Researcher: What surface of this macro domain-containing protein does the nanobody cover?

The target sequence: MIFVFGSNLAGRHGKGAALHARQTYGAKYGVGVGPTGRAYAIPTKDEQIRTLPLECIAPYVTDFLAYARDNPHLEFAVTRIGCGLAGYMDVQIAPMFKAAPENCHLPDGWRSTHR

The starting binder: EVQLVESGGGLVQPGGSLTLSCAASGFTGSFAVMAWYRQAPGKKRELVAYILLSGNPEYMKSVKGRFTISRDNAKNSVYLQMNSLRAEDTAVYYCAAVSRTSPKIYWGQGTLVTVSS

Predicted starting complex, target first:
Amino acid sequence: MIFVFGSNLAGRHGKGAALHARQTYGAKYGVGVGPTGRAYAIPTKDEQIRTLPLECIAPYVTDFLAYARDNPHLEFAVTRIGCGLAGYMDVQIAPMFKAAPENCHLPDGWRSTHR
Amino acid sequence: EVQLVESGGGLVQPGGSLTLSCAASGFTGSFAVMAWYRQAPGKKRELVAYILLSGNPEYMKSVKGRFTISRDNAKNSVYLQMNSLRAEDTAVYYCAAVSRTSPKIYWGQGTLVTVSS
């Protein structure tokens, strides 16, 4: 299970889900984007820990979804990226994951189970 | 000015039903997302359900199977059919809408739903 978390571009992984990724999933300090250990970093804050605009976050989500499609043998536990310290609401972020492949396990309320 | 106005809240017994409505005015075009949030006393505002412009709905597990969200794009309106109501559904329910062209969220003033015997 790959832990998908919201990061800052500096990879400072000091609080919340990013700290958990570093302590439990081997995410490396200094790696703010993409696969790192048994985790995947989606930036939601810049190098100064300021919230990125949604238009900046969306391409990183697109890159994640492509990675997930290219690795169908992996399973991804997606957190509510952007909805903690970054301050966004579910309705602003969840639609970015509309096309997530089946190996992406999304937060409650982001995708209905199709069964 | 864009205004979202909720209606349909009230007092209902456990197991009962209510329909919430929200109409948007002052907005040309259709919203990318329309949604219902709720806030119980002493708790943070939480998502209940949202519905995309295509009509594709999504629900929190706590309400799935009991609540149905729908929208009428011609009227810029969103609805929440609430069935099998429980005491924990007691909250102020807020309508929310997100523009197609910007990340701005428009909020309604809220409508109170009380589920009590």
């Amino acid at each position: 299970m790959i832990f998908v978390f919201g990061s800052n571009l500096a990879g400072r992984h000091g609080k919340g889900a990013a700290l958990h990724a570093r302590q439990t999933y081997g995410a490396k300090y200094g790696v703010g984007v993409g696969p790192t250990g048994r985790a995947y970093a989606i930036p939601t804050k810049d190098e100064q820990i300021r919230t990125l605009p949604l238009e900046c976050i969306a391409p990183y989500v697109t890159d994640f979804l492509a990675y997930a499609r290219d690795n169908p043998h992996l399973e991804f536990a997606v957190t509510r990226i952007g909805c903690g310290l970054a301050g966004y609401m579910d309705v602003q972020i969840a639609p970015m994951f509309k096309a997530a492949p089946e190996n992406c396990h999304l937060p409650d309320g982001w995708r209905s189970t199709h069964r | 000015e864009v205004q979202l106005v909720e209606s349909g809240g009230g007092l209902v017994q456990p197991g009962g039903s209510l329909t919430l409505s929200c109409a948007a005015s002052g907005f040309t075009g259709s919203f990318a997302v329309m949604a219902w949030y709720r806030q119980a006393p002493g708790k943070k505002r939480e998502l209940v359900a949202y519905i995309l412009l295509s009509g594709n709905p999504e629900y929190m597990k706590s309400v799935k199977g009991r609540f149905t969200i729908s929208r009428d794009n011609a009227k810029n309106s969103v609805y929440l059919q609430m069935n099998s109501l429980r005491a924990e559904d007691t909250a102020v329910y807020y309508c929310a809408a997100v523009s197609r062209t910007s990340p701005k969220i428009y909020w309604g003033q809220g409508t109170l739903v009380t589920v009590s015997s």

Modeller: It covers a patch near the target's C-terminus, where Met89 leads into a helix bearing Asp90, Val91 and Gln92, beside a loop running from Asp108 to Arg115. Target Leu54 lies at the edge. Numbering is sequential along each chain, with no antibody scheme. All structures and outcomes here are computed, so they are plausible predictions that no measurement has confirmed.

Researcher: What happens on changing binder Tyr50 to Asn, in CDR2?

Modeller: Predicted affinity is lower. Tyrosine rests against target Val91 and Ala94 and hydrogen-bonds to the Trp110 backbone. The candidate has no reliable placement, and asparagine is probably too short to bridge helix and loop.

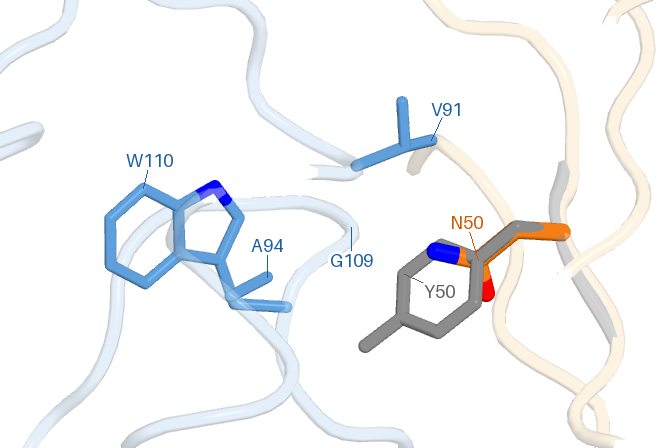
Tyr50 to Asn, overlaid on the earlier pose, with the old side chain gray, the new one orange, and target Val91, Ala94 and Trp110 blue. Here and below, any dashes link polar atoms that lie close in one sampled model; the text counts only contacts that most of the models share.

Researcher: And Pro57 to Lys, also in CDR2?

Modeller: That lowers predicted affinity. Proline has no persistent target contact, and the candidate's binding geometry is uncertain. Proline's rigidity may help shape the binder's loop.

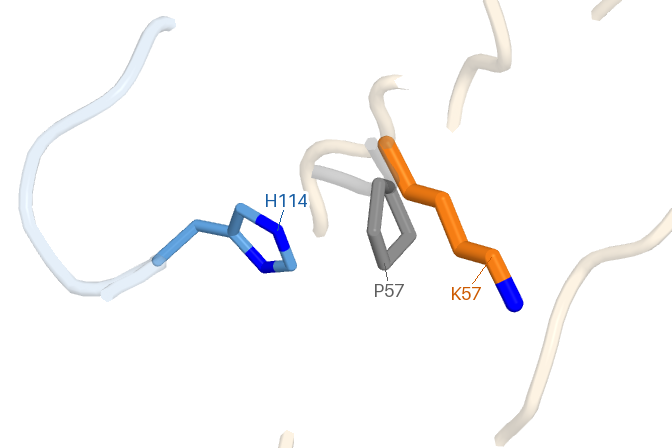
Pro57 to Lys, with target His114.

Researcher: What about its neighbour, Glu58 to Asp?

Modeller: Predicted affinity is lower, so the starting sequence remains the working design. Glutamate lies along target Trp110, Arg111 and Ser112, hydrogen-bonding to the Ser112 backbone. Aspartate keeps the charge on a shorter arm, perhaps positioning it poorly, but its contacts are unresolved.

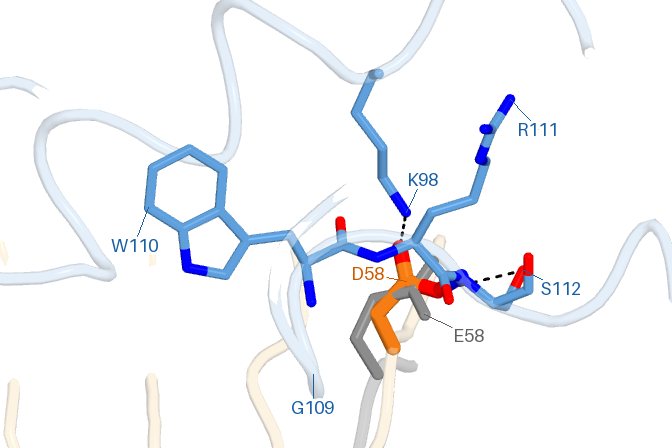
Glu58 to Asp, with target Trp110, Arg111 and Ser112.

Researcher: In CDR3, how does Pro103 to His fare?

Modeller: Predicted affinity is higher, and this becomes the working design. Both residues touch target Leu54 and hydrogen-bond through their backbone to Gln92. The gains lie elsewhere: binder Tyr37 bonds to target Asp90, and binder Tyr50 settles against target Trp110. Releasing proline's backbone constraint may let the binder seat itself better.

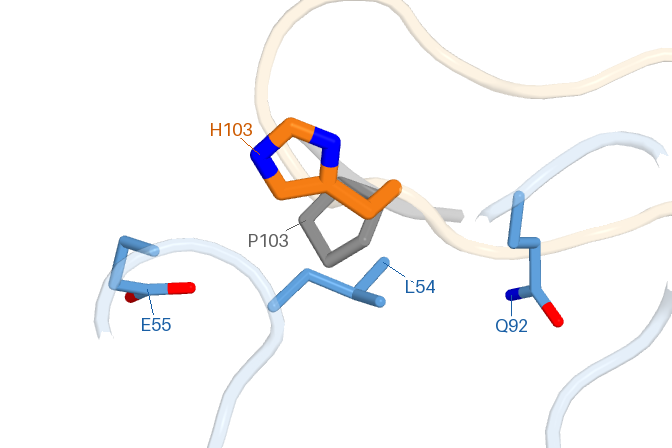
Pro103 to His, with target Leu54, Glu55 and Gln92.

Researcher: With His103 in place, what does Glu58 to Gln do?

Modeller: It gives much lower predicted affinity. Glutamate's contacts with target Trp110, Arg111 and Ser112 give way to an uncertain pose. Glutamine is similar in size, so the lost charge or altered hydrogen bonding may be responsible.

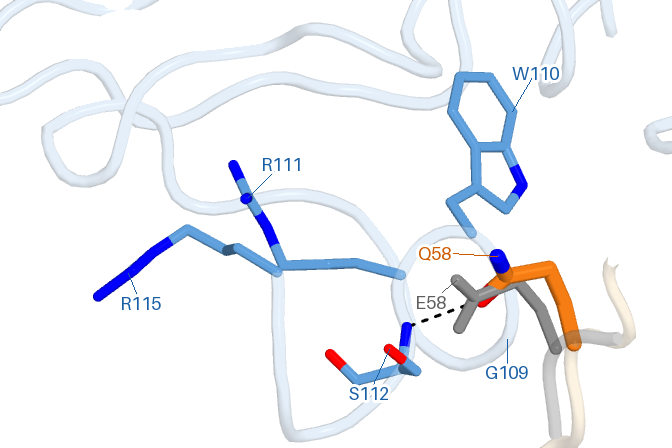
Glu58 to Gln, with target Trp110, Arg111, Ser112 and Arg115.

Researcher: And His103 to Phe?

Modeller: Predicted affinity is far lower. Histidine sits against target Leu54 with its backbone bonded to Gln92, whereas this candidate cannot be placed reliably. A more hydrophobic ring might seem to suit leucine, and the contacts do not explain the loss.

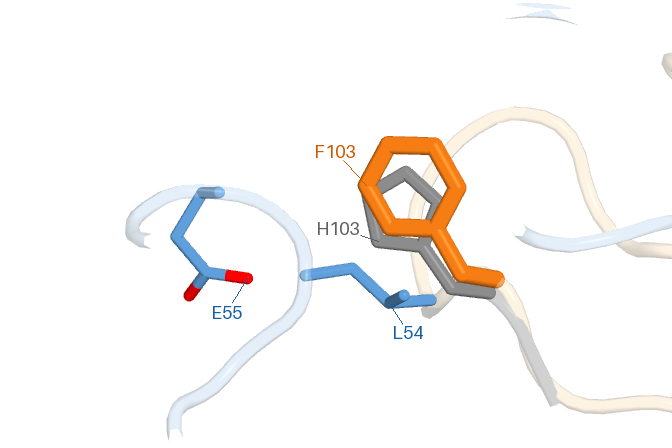
His103 to Phe, with target Leu54 and Glu55.

Researcher: Further along CDR3, what about Ile105 to Thr?

Modeller: The candidate has much lower predicted affinity and no dependable pose. Isoleucine presses against target Met89, and the smaller, more polar threonine probably covers that greasy side chain poorly.

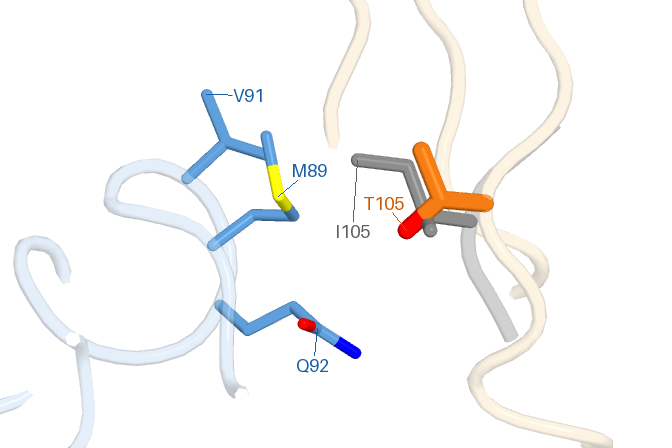
Ile105 to Thr, with target Met89, Val91 and Gln92.

Researcher: How does Val98 to Pro do, in the same loop?

Modeller: Predicted affinity falls sharply. Valine fits against target Val91 and Gln92, while proline's contacts are undetermined. Proline removes a backbone hydrogen-bond donor and could distort the base of CDR3.

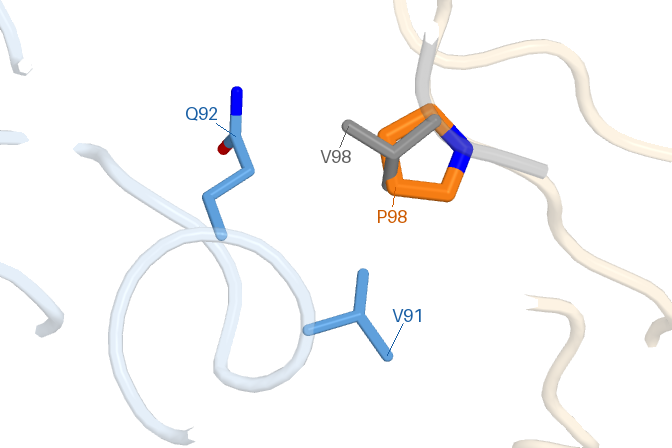
Val98 to Pro, with target Val91 and Gln92.

Researcher: And Val98 to Thr?

Modeller: Predicted affinity is lower, and the pose is unsettled. Threonine keeps valine's branched shape but exchanges a methyl for a hydroxyl, which probably suits the nonpolar target Val91 less well.

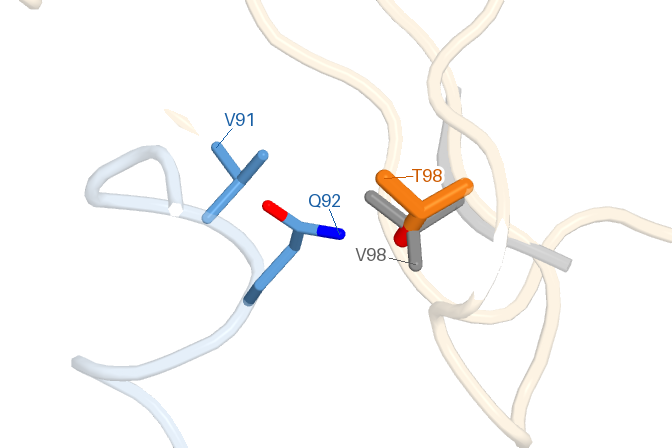
Val98 to Thr, with target Val91 and Gln92.

Researcher: In CDR1, what comes of Ala35 to Lys?

Modeller: Much lower predicted affinity. Alanine only grazes target Val91, and no clear binding arrangement emerges with lysine. A long, charged side chain probably fits badly beside this hydrophobic spot.

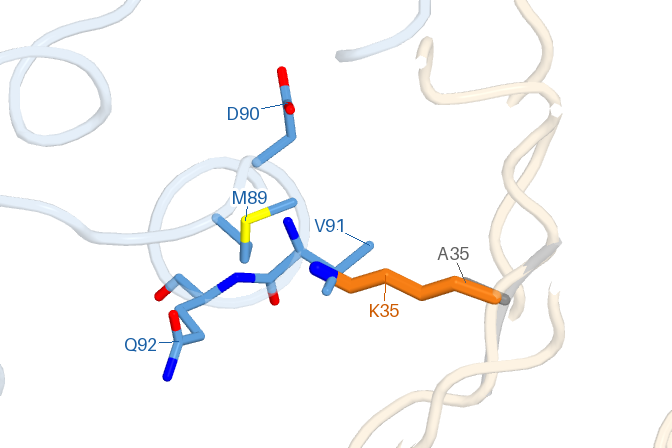
Ala35 to Lys, overlaid on the earlier pose, with target Met89, Asp90, Val91 and Gln92.

Researcher: What about Ala35 to Pro?

Modeller: Here too, predicted affinity is far lower, with no trustworthy pose. Since alanine's contact with target Val91 is so light, I suspect that proline disrupts the binder's own strand.

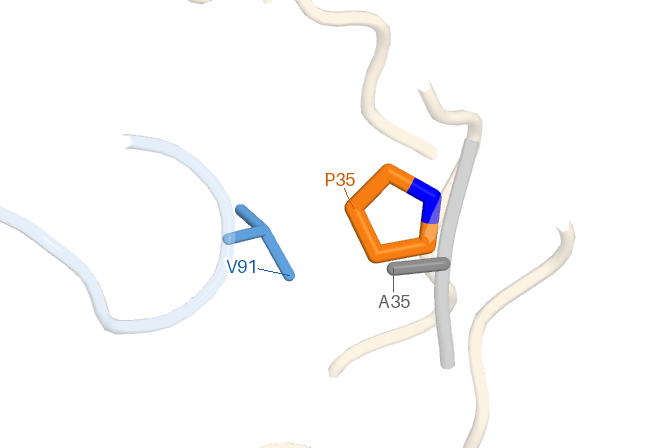
Ala35 to Pro, with target Val91.

Researcher: Back in CDR2, what does Glu58 to Tyr do?

Modeller: Predicted affinity is about unchanged, and the working design keeps glutamate. Tyrosine lies against target Trp110, Arg111 and Ser112 but lacks the hydrogen bond to the Ser112 backbone. Binder Asn56 gains a bond to target Ser112, and binder Tyr59 meets target Thr113. Meanwhile, binder Tyr37 loses its bonds to target Asp90, and binder Leu47 its packing there. These changes plausibly cancel.

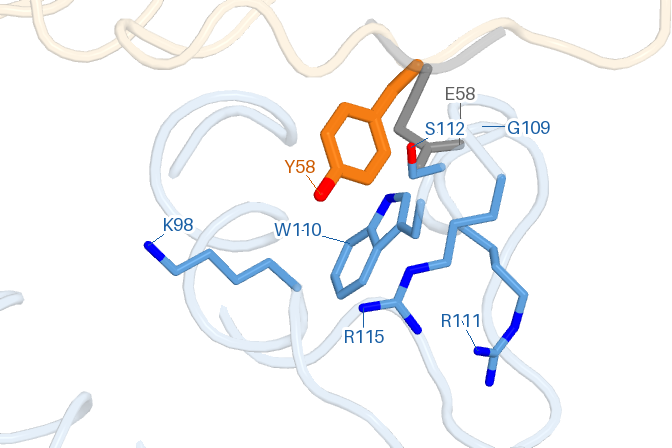
Glu58 to Tyr, with target Trp110, Arg111 and Ser112.

Researcher: And Leu52 to Ile, in that loop?

Modeller: It leaves predicted affinity essentially level and is not carried forward. Leucine leans on target Pro95, whereas isoleucine just brushes Lys98, and binder Leu47 loses contact with target Gly109. This position seems to tolerate either hydrophobic shape.

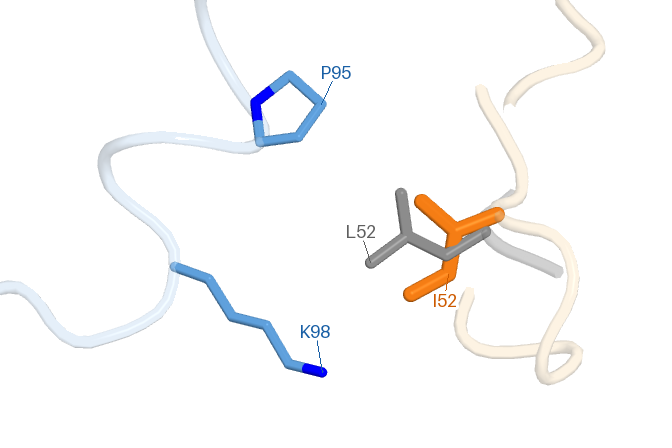
Leu52 to Ile, with target Pro95 and Lys98.

Researcher: What about Val98 to Ile, in CDR3?

Modeller: Predicted affinity is much lower. Valine's fit against target Val91 and Gln92 gives way to an uncertain placement. Isoleucine adds only one carbon, so together with proline and threonine it suggests a snug site that is sensitive to both shape and polarity.

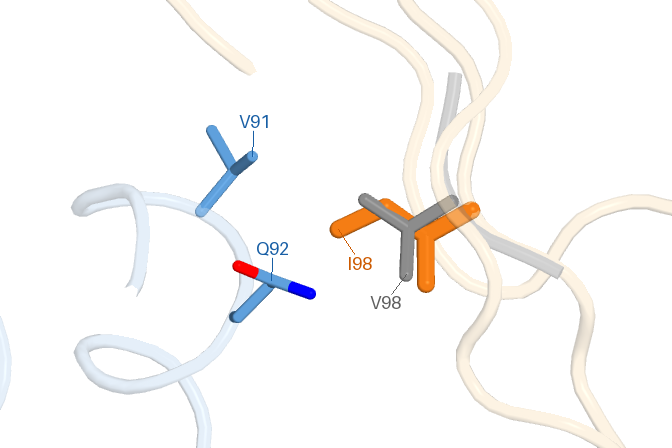
Val98 to Ile, with target Val91 and Gln92.

Researcher: How does Asn56 to Asp fare, in CDR2?

Modeller: Predicted affinity is higher, and Asp56 joins His103 in the working design. Neither asparagine nor aspartate holds a lasting target contact here. Binder Leu52 gains contact with target Lys98, while binder Tyr37 loses a hydrogen bond to target Asp90. Attraction to the target's positive charges might help, but the contacts do not settle it.

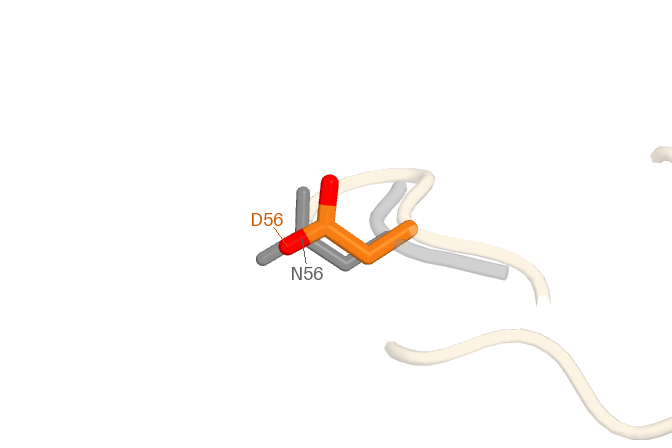
Asn56 to Asp, with no target residue close enough to show.

Researcher: On that background, what does Glu58 to Ser do?

Modeller: Predicted affinity is much higher, and the replacement is kept. Glutamate lies against target Trp110 and Arg111 and bonds to Ser112. Serine instead hydrogen-bonds to the Gly109 and Arg111 backbone and touches Ser112. Binder Tyr50 now also meets target Ser112, binder Asp56 bonds to the target Arg115 backbone, and binder Tyr37 regains its bond to target Asp90, although binder Lys64 loses one to target Ser112. The short hydroxyl side chain probably lets the target loop nestle closer. Neither shortening nor neutrality alone seems sufficient, given aspartate and glutamine.

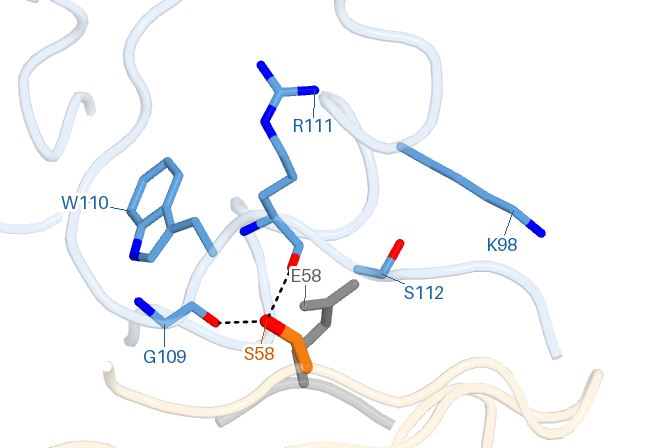
Glu58 to Ser, with target Gly109, Trp110, Arg111 and Ser112.

Researcher: With Ser58 present, what about Asp56 to Ile?

Modeller: That lowers predicted affinity. In the working design, aspartate now forms a salt bridge with target Lys98 and lies along Thr113, His114 and Arg115, bonding to the Arg115 backbone. Isoleucine can make neither polar interaction and only skims the loop. Binder Tyr50 and Ser58 lose their packing against target Ser112, as does binder Leu52 against target Lys98. A new bond from binder Tyr37 to the target Val91 backbone apparently cannot compensate.

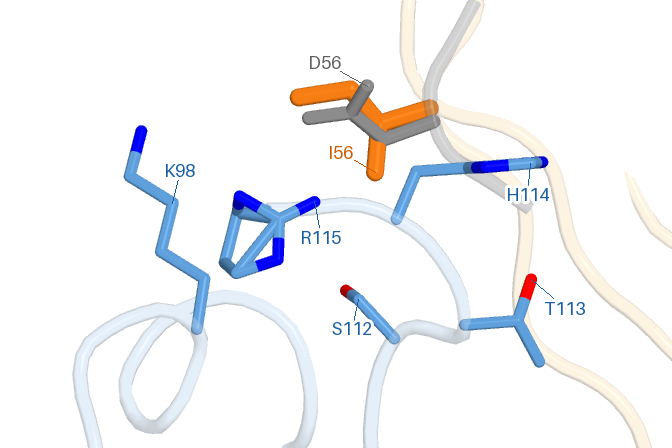
Asp56 to Ile, with target Lys98, Thr113, His114 and Arg115.

Researcher: And Ser58 to Asp?

Modeller: Predicted affinity is far lower. Aspartate makes a salt bridge with target Lys98, touches Trp110 and Arg111, and bonds to Ser112, as binder Lys64 also does. However, serine's bonds to the target Gly109 and Arg111 backbone disappear. So do the bonds from binder Asp56 and Pro57 to the target backbone at Arg115 and Thr113, and binder Tyr50's contact with target Ser112. The fit of the whole loop seems to matter more than a new salt bridge.

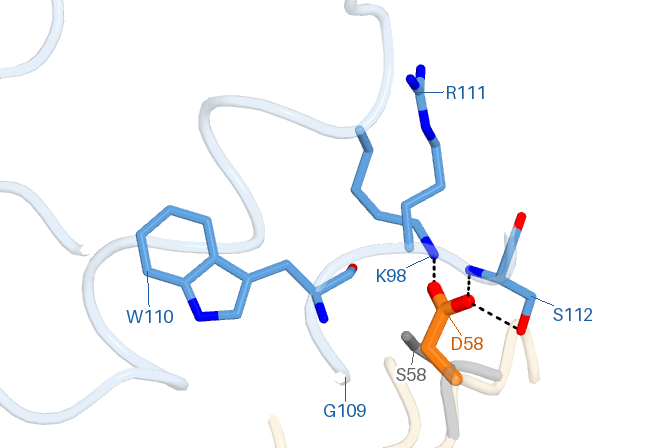
Ser58 to Asp, with target Lys98, Gly109, Arg111 and Ser112.

Researcher: Which candidate comes out best overall?

Modeller: The one combining Pro103 to His, Asn56 to Asp and Glu58 to Ser. Its predicted affinity is much higher than the starting binder's, and its interface is modelled with confidence.

Its sequence: EVQLVESGGGLVQPGGSLTLSCAASGFTGSFAVMAWYRQAPGKKRELVAYILLSGDPSYMKSVKGRFTISRDNAKNSVYLQMNSLRAEDTAVYYCAAVSRTSHKIYWGQGTLVTVSS

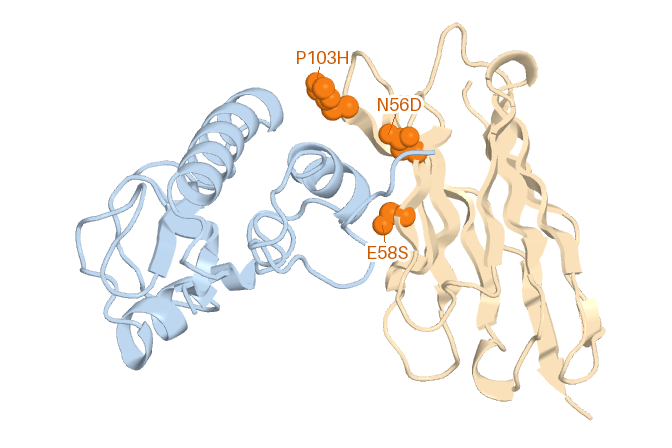
The whole final complex, with the target pale blue, the binder pale orange and the side chains that differ from the start as orange spheres.

Researcher: So what does this target want from a binder?

Modeller: The predictions favor a close hydrophobic fit around target Met89 and Val91, supplied by binder Val33, Tyr37, Tyr50, Val98, Ile105 and Trp107, though Val33, Tyr37 and Trp107 are supported by contacts alone. Tyr50 spans helix and loop, Val98 seems to need its particular shape, and alanine suits position 35. At binder position 103, beside target Leu54, histidine is preferred to proline or phenylalanine.

Along the target's C-terminal loop, they favor hydrogen bonds to the backbone, from a small serine at binder position 58 and an aspartate at 56 that also pairs with target Lys98, with Pro57 retained between them. Position 52 accepts leucine or isoleucine.

In the binder, they argue against asparagine at 50, threonine at 98 or 105, extra bulk or proline at 35 or 98, isoleucine at 56, and glutamine or aspartate at 58, even where that aspartate offers a salt bridge.